# Nanobody mutations against an archaeal DUF2283 protein

The surface covered by the binder is made up mostly of β-strands and adjoining loops, with many acidic side chains among nonpolar and aromatic ones. It belongs to the target, a DUF2283 domain-containing protein from Archaea, and the binder is a 125-residue nanobody that reaches it with all three CDR loops. Nothing here has been assayed: the structures and all effects on binding are model predictions.

Target sequence: MEKKIILVHNKEMETLDIWFDDPQEEYVCEEVGEEIILKKSKEGKVIGIEVLYFTGKDIPLEFKAIAKSKV

Starting nanobody: QVQLQESGGGLVQAGGSLRLSCAASGHTDSIKYMGWFRQAPGKEREFVGAIHWSRDKTSYADSVKDRFTISRDNAKNTVYLEMNNLKPEDTAVYYCAALSYLLYTLSDPNEYNYWGQGTQVTVSS

The two are predicted to dock like this:
């Protein structure tokens, strides 16, 4: 099964969900401060985050990956 | 597992008001949204509205906007549907539903993992 990073922007609810793992594994939502909800699996791993009060308009998405340096 | 129990349905005259309740029990720490749907005889289940569990942010179907209000009491794990200025067209079985994550749209019943048994609302002319 191919893993992927999933972004879900709900403009009406003003939220941005970012998933690093399968959303079906979500077990607990944990609020951090007033702007972030952590999505945790049953094992306690953070598998996603929800950004509250996300009122951004059509902002271009940019994804950058930095390769590990040889040491 | 989440269990949902609706209450507060009944018979009301047109122009009247009614308040429905939906109590959630079980593993409620995973709930992100609670939604209300309705189904009239011979029709498909229709989205009424939804509320974000953490923020009091709501979304409503156009047909009920400004007449219906969804609220929550997280201390009681309960959401409410306050229906005002009721019309005969609002006659239906009303269902409470819960979802843990959203990938498409709040109005799609397939997004919701848990459903109550429904409560009948009848609006007489």
């Amino acid at each position: 099964m191919e893993k992927k990073i999933i972004l879900v922007h709900n403009k009406e609810m003003e939220t941005l969900d970012i998933w690093f793992d399968d959303p079906q594994e979500e077990y607990v939502c944990e609020e951090v401060g007033e702007e972030i909800i952590l999505k945790k699996s049953k094992e306690g791993k953070v598998i996603g985050i929800e950004v509250l009060y996300f009122t951004g308009k059509d902002i271009p998405l940019e994804f950058k990956a930095i390769a590990k340096s040889k040491v | 597992q989440v269990q949902l129990q609706e209450s507060g349905g009944g018979l009301v005259q047109a122009g009247g008001s009614l308040r429905l309740s939906c109590a959630a029990s079980g593993h409620t720490d995973s709930i992100k949204y609670m939604g209300w749907f309705r189904q009239a005889p011979g029709k498909e289940r229709e989205f009424v509205g939804a509320i974000h569990w953490s923020r009091d942010k709501t979304s409503y179907a156009d047909s009920v906007k400004d007449r219906f209000t969804i609220s929550r009491d997280n201390a009681k794990n309960t959401v409410y549907l306050e229906m005002n200025n009721l019309k005969p067209e609002d006659t239906a079985v009303y269902y409470c539903a819960a979802l843990s994550y959203l990938l498409y749209t709040l109005s799609d019943p397939n997004e919701y993992n848990y459903w109550g048994q429904g409560t009948q609302v009848t609006v007489s002319s």

Nanobody residues are numbered sequentially rather than by an antibody scheme. Each design mutates the best design so far and is compared with it, and mutations are carried forward only where stated.

Design 1. The CDR2 mutation p.Ser59Gly is inferior by the score. Ser59 rests against target Glu12 and hydrogen bonds to it, which glycine has no side chain to do. Losing that bond may matter, but the mutant cannot be placed reliably on the target, so its contacts are unknown.

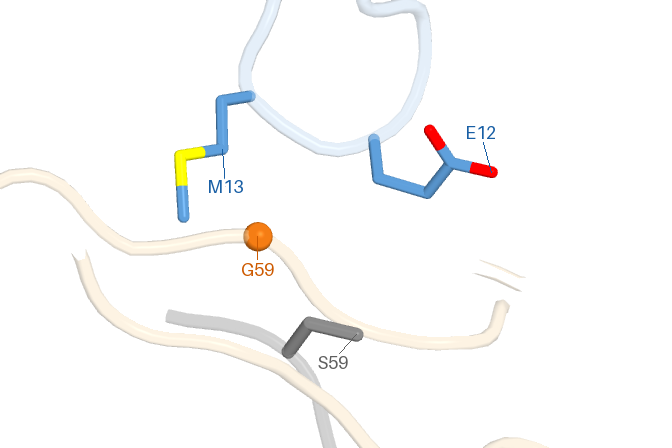
Position 59 in p.Ser59Gly beside target Glu12 and Met13, with the old side chain gray, the new residue orange and target residues blue. In every panel, a dashed line is a polar contact in that particular model; some don't hold up in repeat predictions, and the text doesn't count them.

Design 2. In CDR1, p.Tyr33Trp is predicted to weaken binding greatly. Tyr33 lies against target Met13, whereas the tryptophan version yields no trustworthy binding arrangement. The larger double ring may not fit the space.

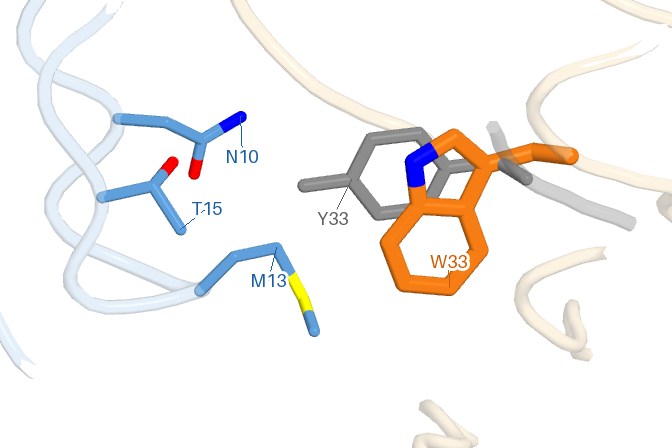
The p.Tyr33Trp mutation with target Asn10, Met13 and Thr15.

Design 3. With p.Asp29Gly in CDR1, predicted binding is essentially unchanged. Both residues form a backbone-to-backbone hydrogen bond with target Cys29, a contact that needs no side chain. Elsewhere, binder Arg55 leaves target Leu52 and gains a salt bridge with target Glu14.

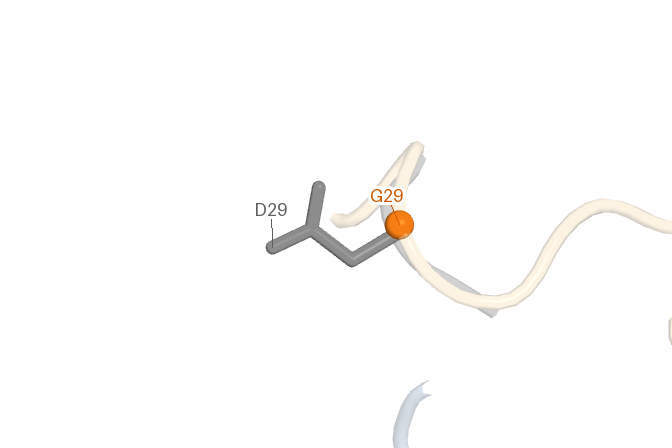
The p.Asp29Gly mutation, with no target residue near enough to draw.

Design 4. At the same position, p.Asp29Leu is superior by the score and becomes the best design so far. The backbone bond to target Cys29 persists and no new contact appears, so the contacts do not explain the gain. Removing a negative charge near an acidic target is unlikely to be the whole reason, since glycine does that too.

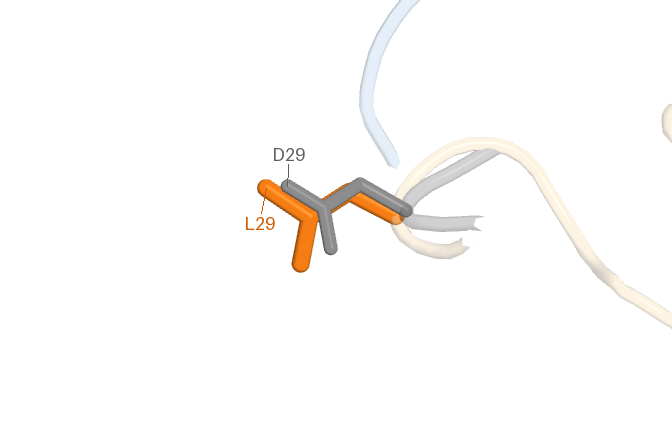
The p.Asp29Leu mutation, with no target residue within drawing range.

Design 5. The CDR2 mutation p.Arg55Glu is far inferior by the score. Arg55 lies across target Leu52 and Tyr53, and with glutamate the model finds no dependable placement. A shorter, negative side chain plausibly covers these residues less well and is repelled by nearby target carboxylates.

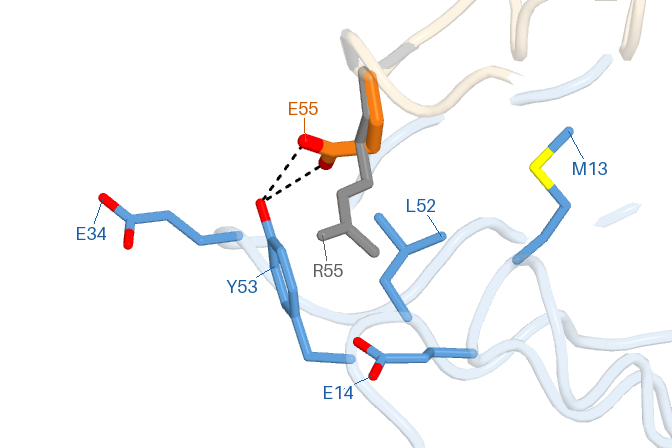
The p.Arg55Glu mutation among target Met13, Glu14, Glu34, Leu52 and Tyr53.

Design 6. Combining p.Ser30Met + p.Leu102Pro is predicted to weaken binding sharply. Ser30 in CDR1 only grazes target Glu26, Tyr27 and Cys29, and Leu102 in CDR3 is just as lightly engaged with target Val8, Asn10 and Asp17. The mutant's position on the target is uncertain. Methionine could crowd the interface or proline could distort CDR3, but the two effects cannot be separated.

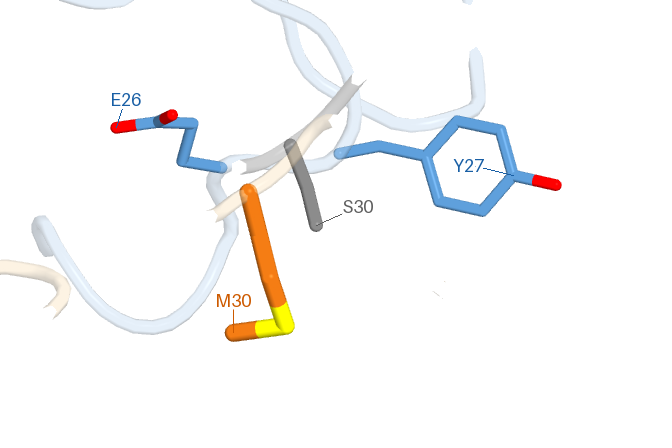
The p.Ser30Met mutation next to target Glu26 and Tyr27.

Design 7. The pair p.Thr58Ala + p.Ser100Arg is predicted to strengthen binding, and both mutations are carried forward. In CDR3, Ser100 only brushes target Glu26, while arginine lies along it, forms a salt bridge with it and hydrogen bonds to the backbone of target Gln24 and Glu26. Position 58 in CDR2 stays marginal, going from faint contact with target Glu12 and Met13 to Met13 alone, and binder Lys57 loses its salt bridge with target Glu14. A long cation suits this acidic patch, although neither mutation is tested alone.

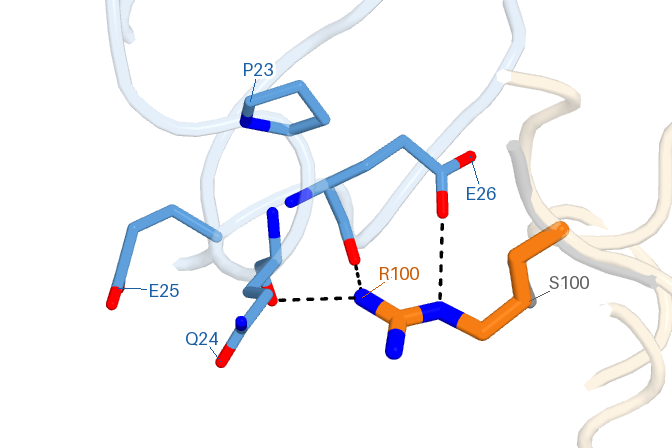
The p.Ser100Arg mutation with target Pro23, Gln24, Glu25 and Glu26.

Design 8. By the score, p.Lys32Gln in CDR1 is far superior, and it joins the best design so far. Lys32 forms a salt bridge with target Glu50 but also sits close to the positive target Lys39. Glutamine stays against Glu50 and hydrogen bonds to both it and target Asp17, while binder Ser30 slips off target Tyr27. The likely benefit is that a neutral amide engages the two acids without repelling the lysine.

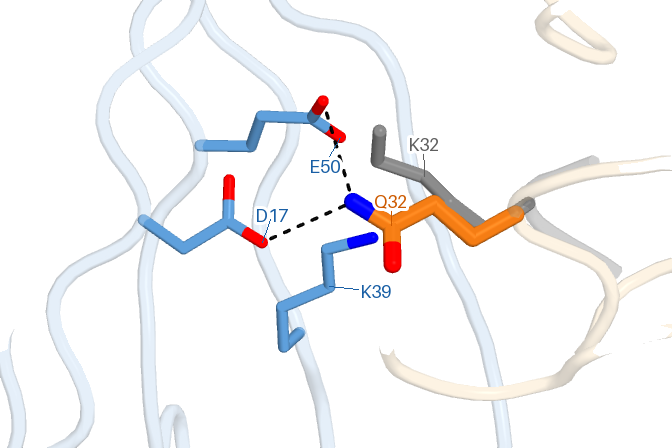
The p.Lys32Gln mutation with target Asp17, Lys39 and Glu50.

Design 9. The CDR2 mutation p.Ser54His makes no appreciable difference to the score. Histidine keeps serine's hydrogen bond to target Glu31 and adds packing against target Glu31 and Ile37. There seems to be room for a ring here, but little reward for it.

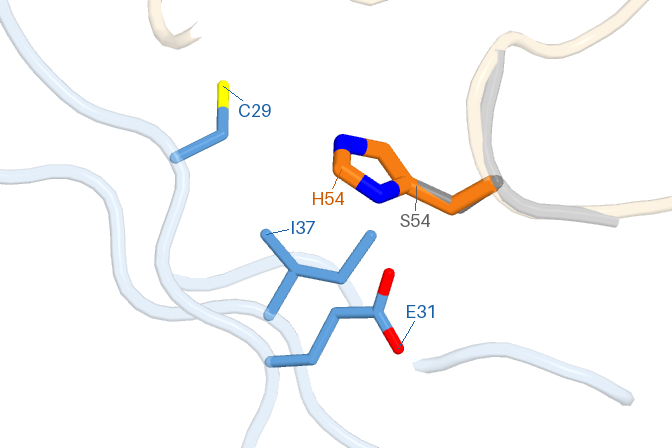
The p.Ser54His mutation near target Cys29, Glu31 and Ile37.

Design 10. Also in CDR2, p.His52Tyr is predicted to weaken binding. Like histidine, tyrosine contacts and hydrogen bonds to target Glu50, and it also reaches target Thr15 and Leu52. Binder Tyr33 gains a hydrogen bond to target Asn10, but binder Arg55 and Leu106 lose their packing on target Leu52 and Met13, respectively. The bigger ring may gain its contacts at its neighbours' expense.

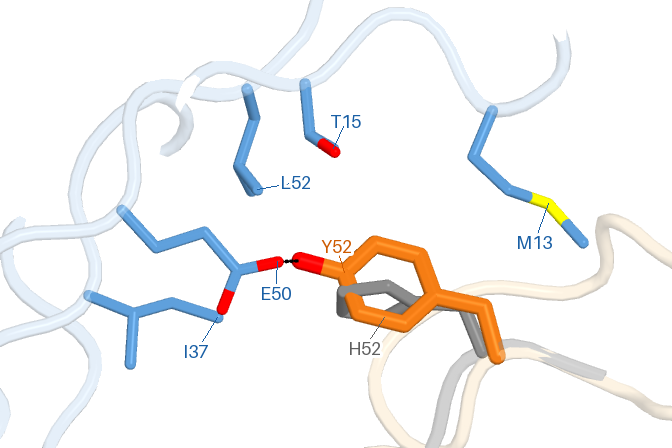
The p.His52Tyr mutation with target Met13, Thr15, Ile37, Glu50 and Leu52.

Design 11. In CDR3, p.Tyr101Leu proves far inferior by the score. Tyrosine spans target Trp19, Pro23 and Gln24, while leucine reaches only the first two. Binder Arg100 trades its bond to the Gln24 backbone for one to that residue's side chain, and binder Arg55 comes off target Leu52. A flat ring probably fits the tryptophan and proline better than a branched chain does.

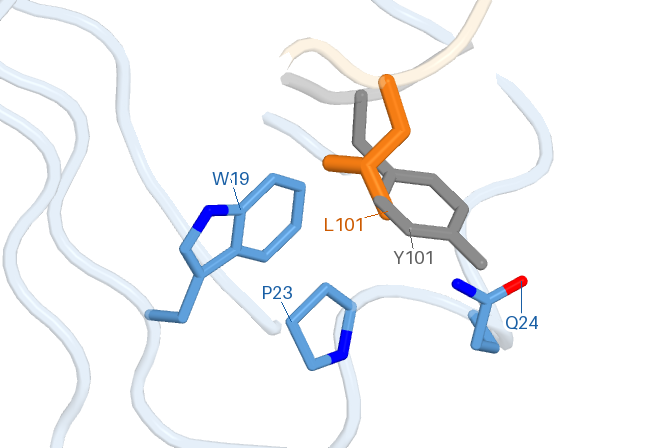
The p.Tyr101Leu mutation against target Trp19, Pro23 and Gln24.

Design 12. For p.Tyr33Ile + p.Tyr101Arg, the prediction is much weaker binding. Ile33 still touches target Met13. Arg101 keeps all three of tyrosine's partners, adding hydrogen bonds to target Gln24 and the Pro23 backbone and a salt bridge with target Glu26. Binder Arg55 and Lys57 gain salt bridges with target Glu14, although Arg55 leaves target Leu52 and Arg100 loses its bond to the Gln24 backbone. The extra polar contacts may not make up for two lost aromatic rings, but neither mutation can be blamed individually.

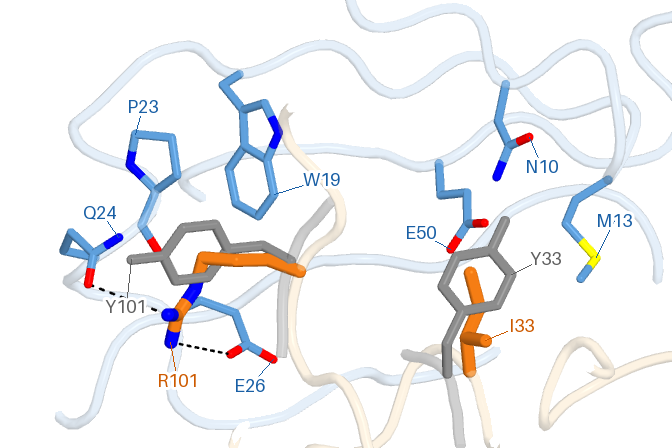
The p.Tyr33Ile + p.Tyr101Arg mutations with target Asn10, Met13, Trp19, Pro23, Gln24, Glu26 and Glu50.

Design 13. Predicted binding stays about level with p.His27Ala + p.Ser54Leu. His27 in CDR1 rests on target Tyr27 and hydrogen bonds to its backbone; alanine makes no lasting contact, though binder Ser30 now meets that tyrosine. Leu54 replaces the hydrogen bond to target Glu31 with packing on Glu31 and Ile37. Either both hydrogen bonds are dispensable or the gains and losses cancel.

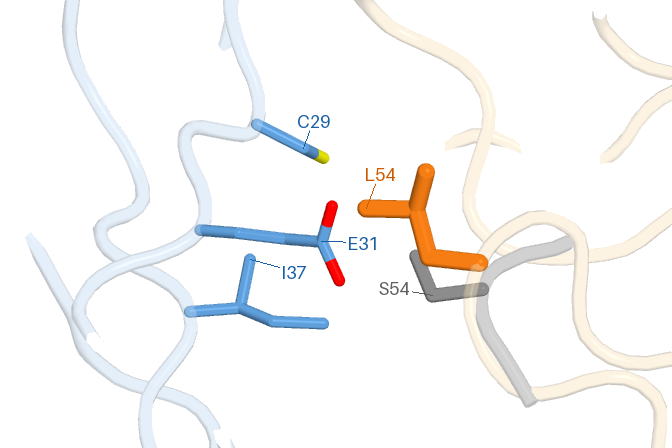
The p.Ser54Leu mutation near target Cys29, Glu31 and Ile37.

Design 14. The score hardly moves with p.Tyr101Phe. Phenylalanine covers target Trp19, Pro23 and Gln24 just as tyrosine does. Set beside the leucine result, this suggests that the ring matters and the hydroxyl does not.

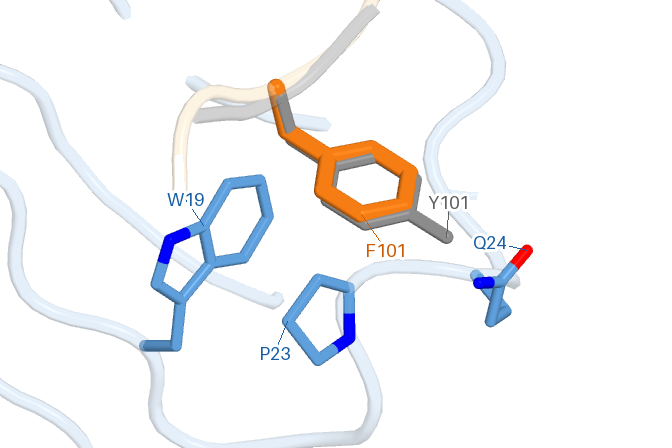
The p.Tyr101Phe mutation against target Trp19, Pro23 and Gln24.

Design 15. In CDR1, p.Ser30Thr is neither superior nor inferior by the score. Serine only skims target Glu26, Tyr27 and Cys29, while threonine hydrogen bonds to Glu26. The new bond may be worth little more than the bonds to water it would replace.

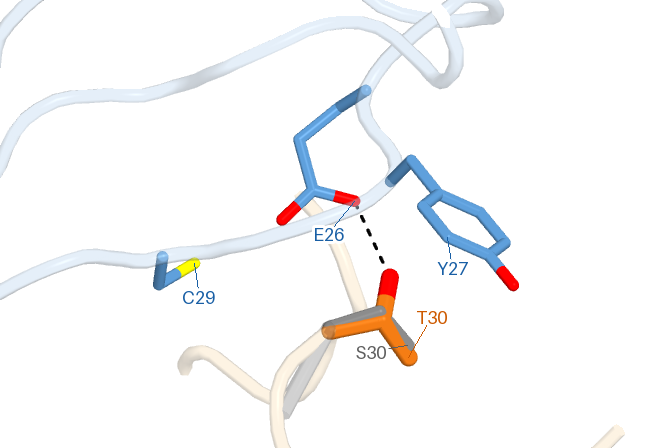
The p.Ser30Thr mutation with target Glu26, Tyr27 and Cys29.

Design 16. With p.Arg55Tyr, predicted binding is about the same. Both side chains lie on target Leu52 and Tyr53. Tyrosine also reaches target Thr15 and hydrogen bonds to the backbone of target Tyr53 instead of Met13, while binder Ser54 settles against target Glu31. A positive charge thus seems unnecessary here, and the glutamate result may reflect repulsion or poor coverage.

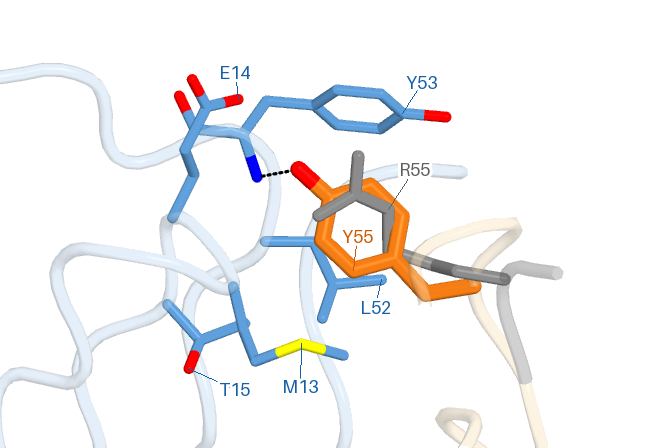
The p.Arg55Tyr mutation with target Met13, Glu14, Thr15, Leu52 and Tyr53.

Design 17. The CDR1 pair p.His27Met + p.Tyr33Val is inferior by the score. Met27 keeps the packing on target Tyr27 but not the hydrogen bond to its backbone, and Val33 still touches target Met13. Binder Leu29 and His52 pick up contacts with target Val28 and Met13, respectively. Binder Arg55 exchanges target Leu52 for a salt bridge with Glu14, and binder Ser59 loses its bond to target Glu12. Shrinking position 33 is a plausible cause, given that design 13 tolerates losing His27, but this pair does not isolate it.

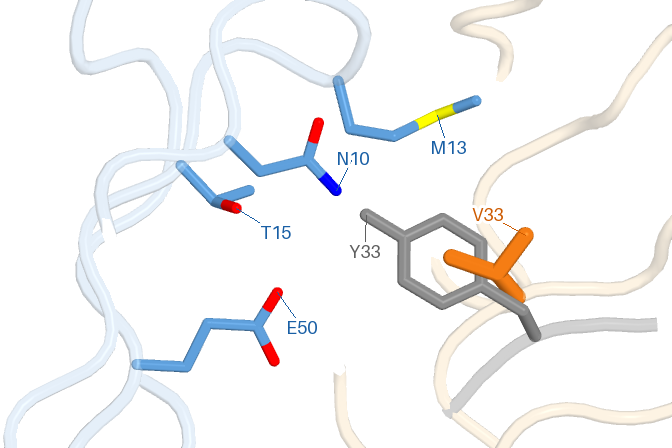
The p.Tyr33Val mutation with target Asn10, Met13, Thr15 and Glu50.

The best design overall is design 8, which carries p.Asp29Leu + p.Lys32Gln + p.Thr58Ala + p.Ser100Arg. It is far superior to the starting nanobody by the score, and its interface is modelled with confidence.

Final nanobody: QVQLQESGGGLVQAGGSLRLSCAASGHTLSIQYMGWFRQAPGKEREFVGAIHWSRDKASYADSVKDRFTISRDNAKNTVYLEMNNLKPEDTAVYYCAALRYLLYTLSDPNEYNYWGQGTQVTVSS

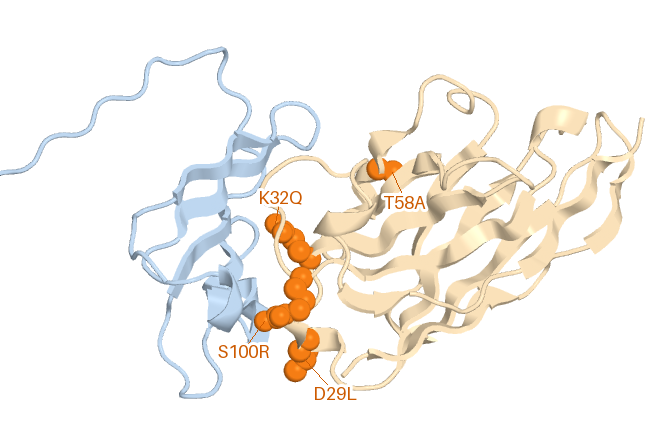
The whole final complex, with the target pale blue, the binder pale orange and side chains that differ from the start as orange spheres.

Against this target, the predictions favor a neutral hydrogen-bonding side chain, glutamine, at binder position 32, facing target Asp17, Glu50 and Lys39. They also favor an aromatic ring, tyrosine or phenylalanine, at 101 over target Trp19, Pro23 and Gln24. Arginine at 100 complements target Glu26, though its support comes only in combination with Ala58. Position 29 binds through its backbone and does best as leucine, for unclear reasons.

The preferred binder also keeps Tyr33 on target Met13, His52 on target Glu50 and Ser59 on target Glu12, with arginine or tyrosine at 55 covering target Leu52 and Tyr53. Position 54 is permissive, as is threonine for serine at 30. The predictions argue against lysine at 32, glutamate at 55, glycine at 59, leucine at 101, and larger rings at 33 or 52. Acidic as this surface is, they favor side chains that fit their immediate neighbours over simply adding positive charge or more contacts.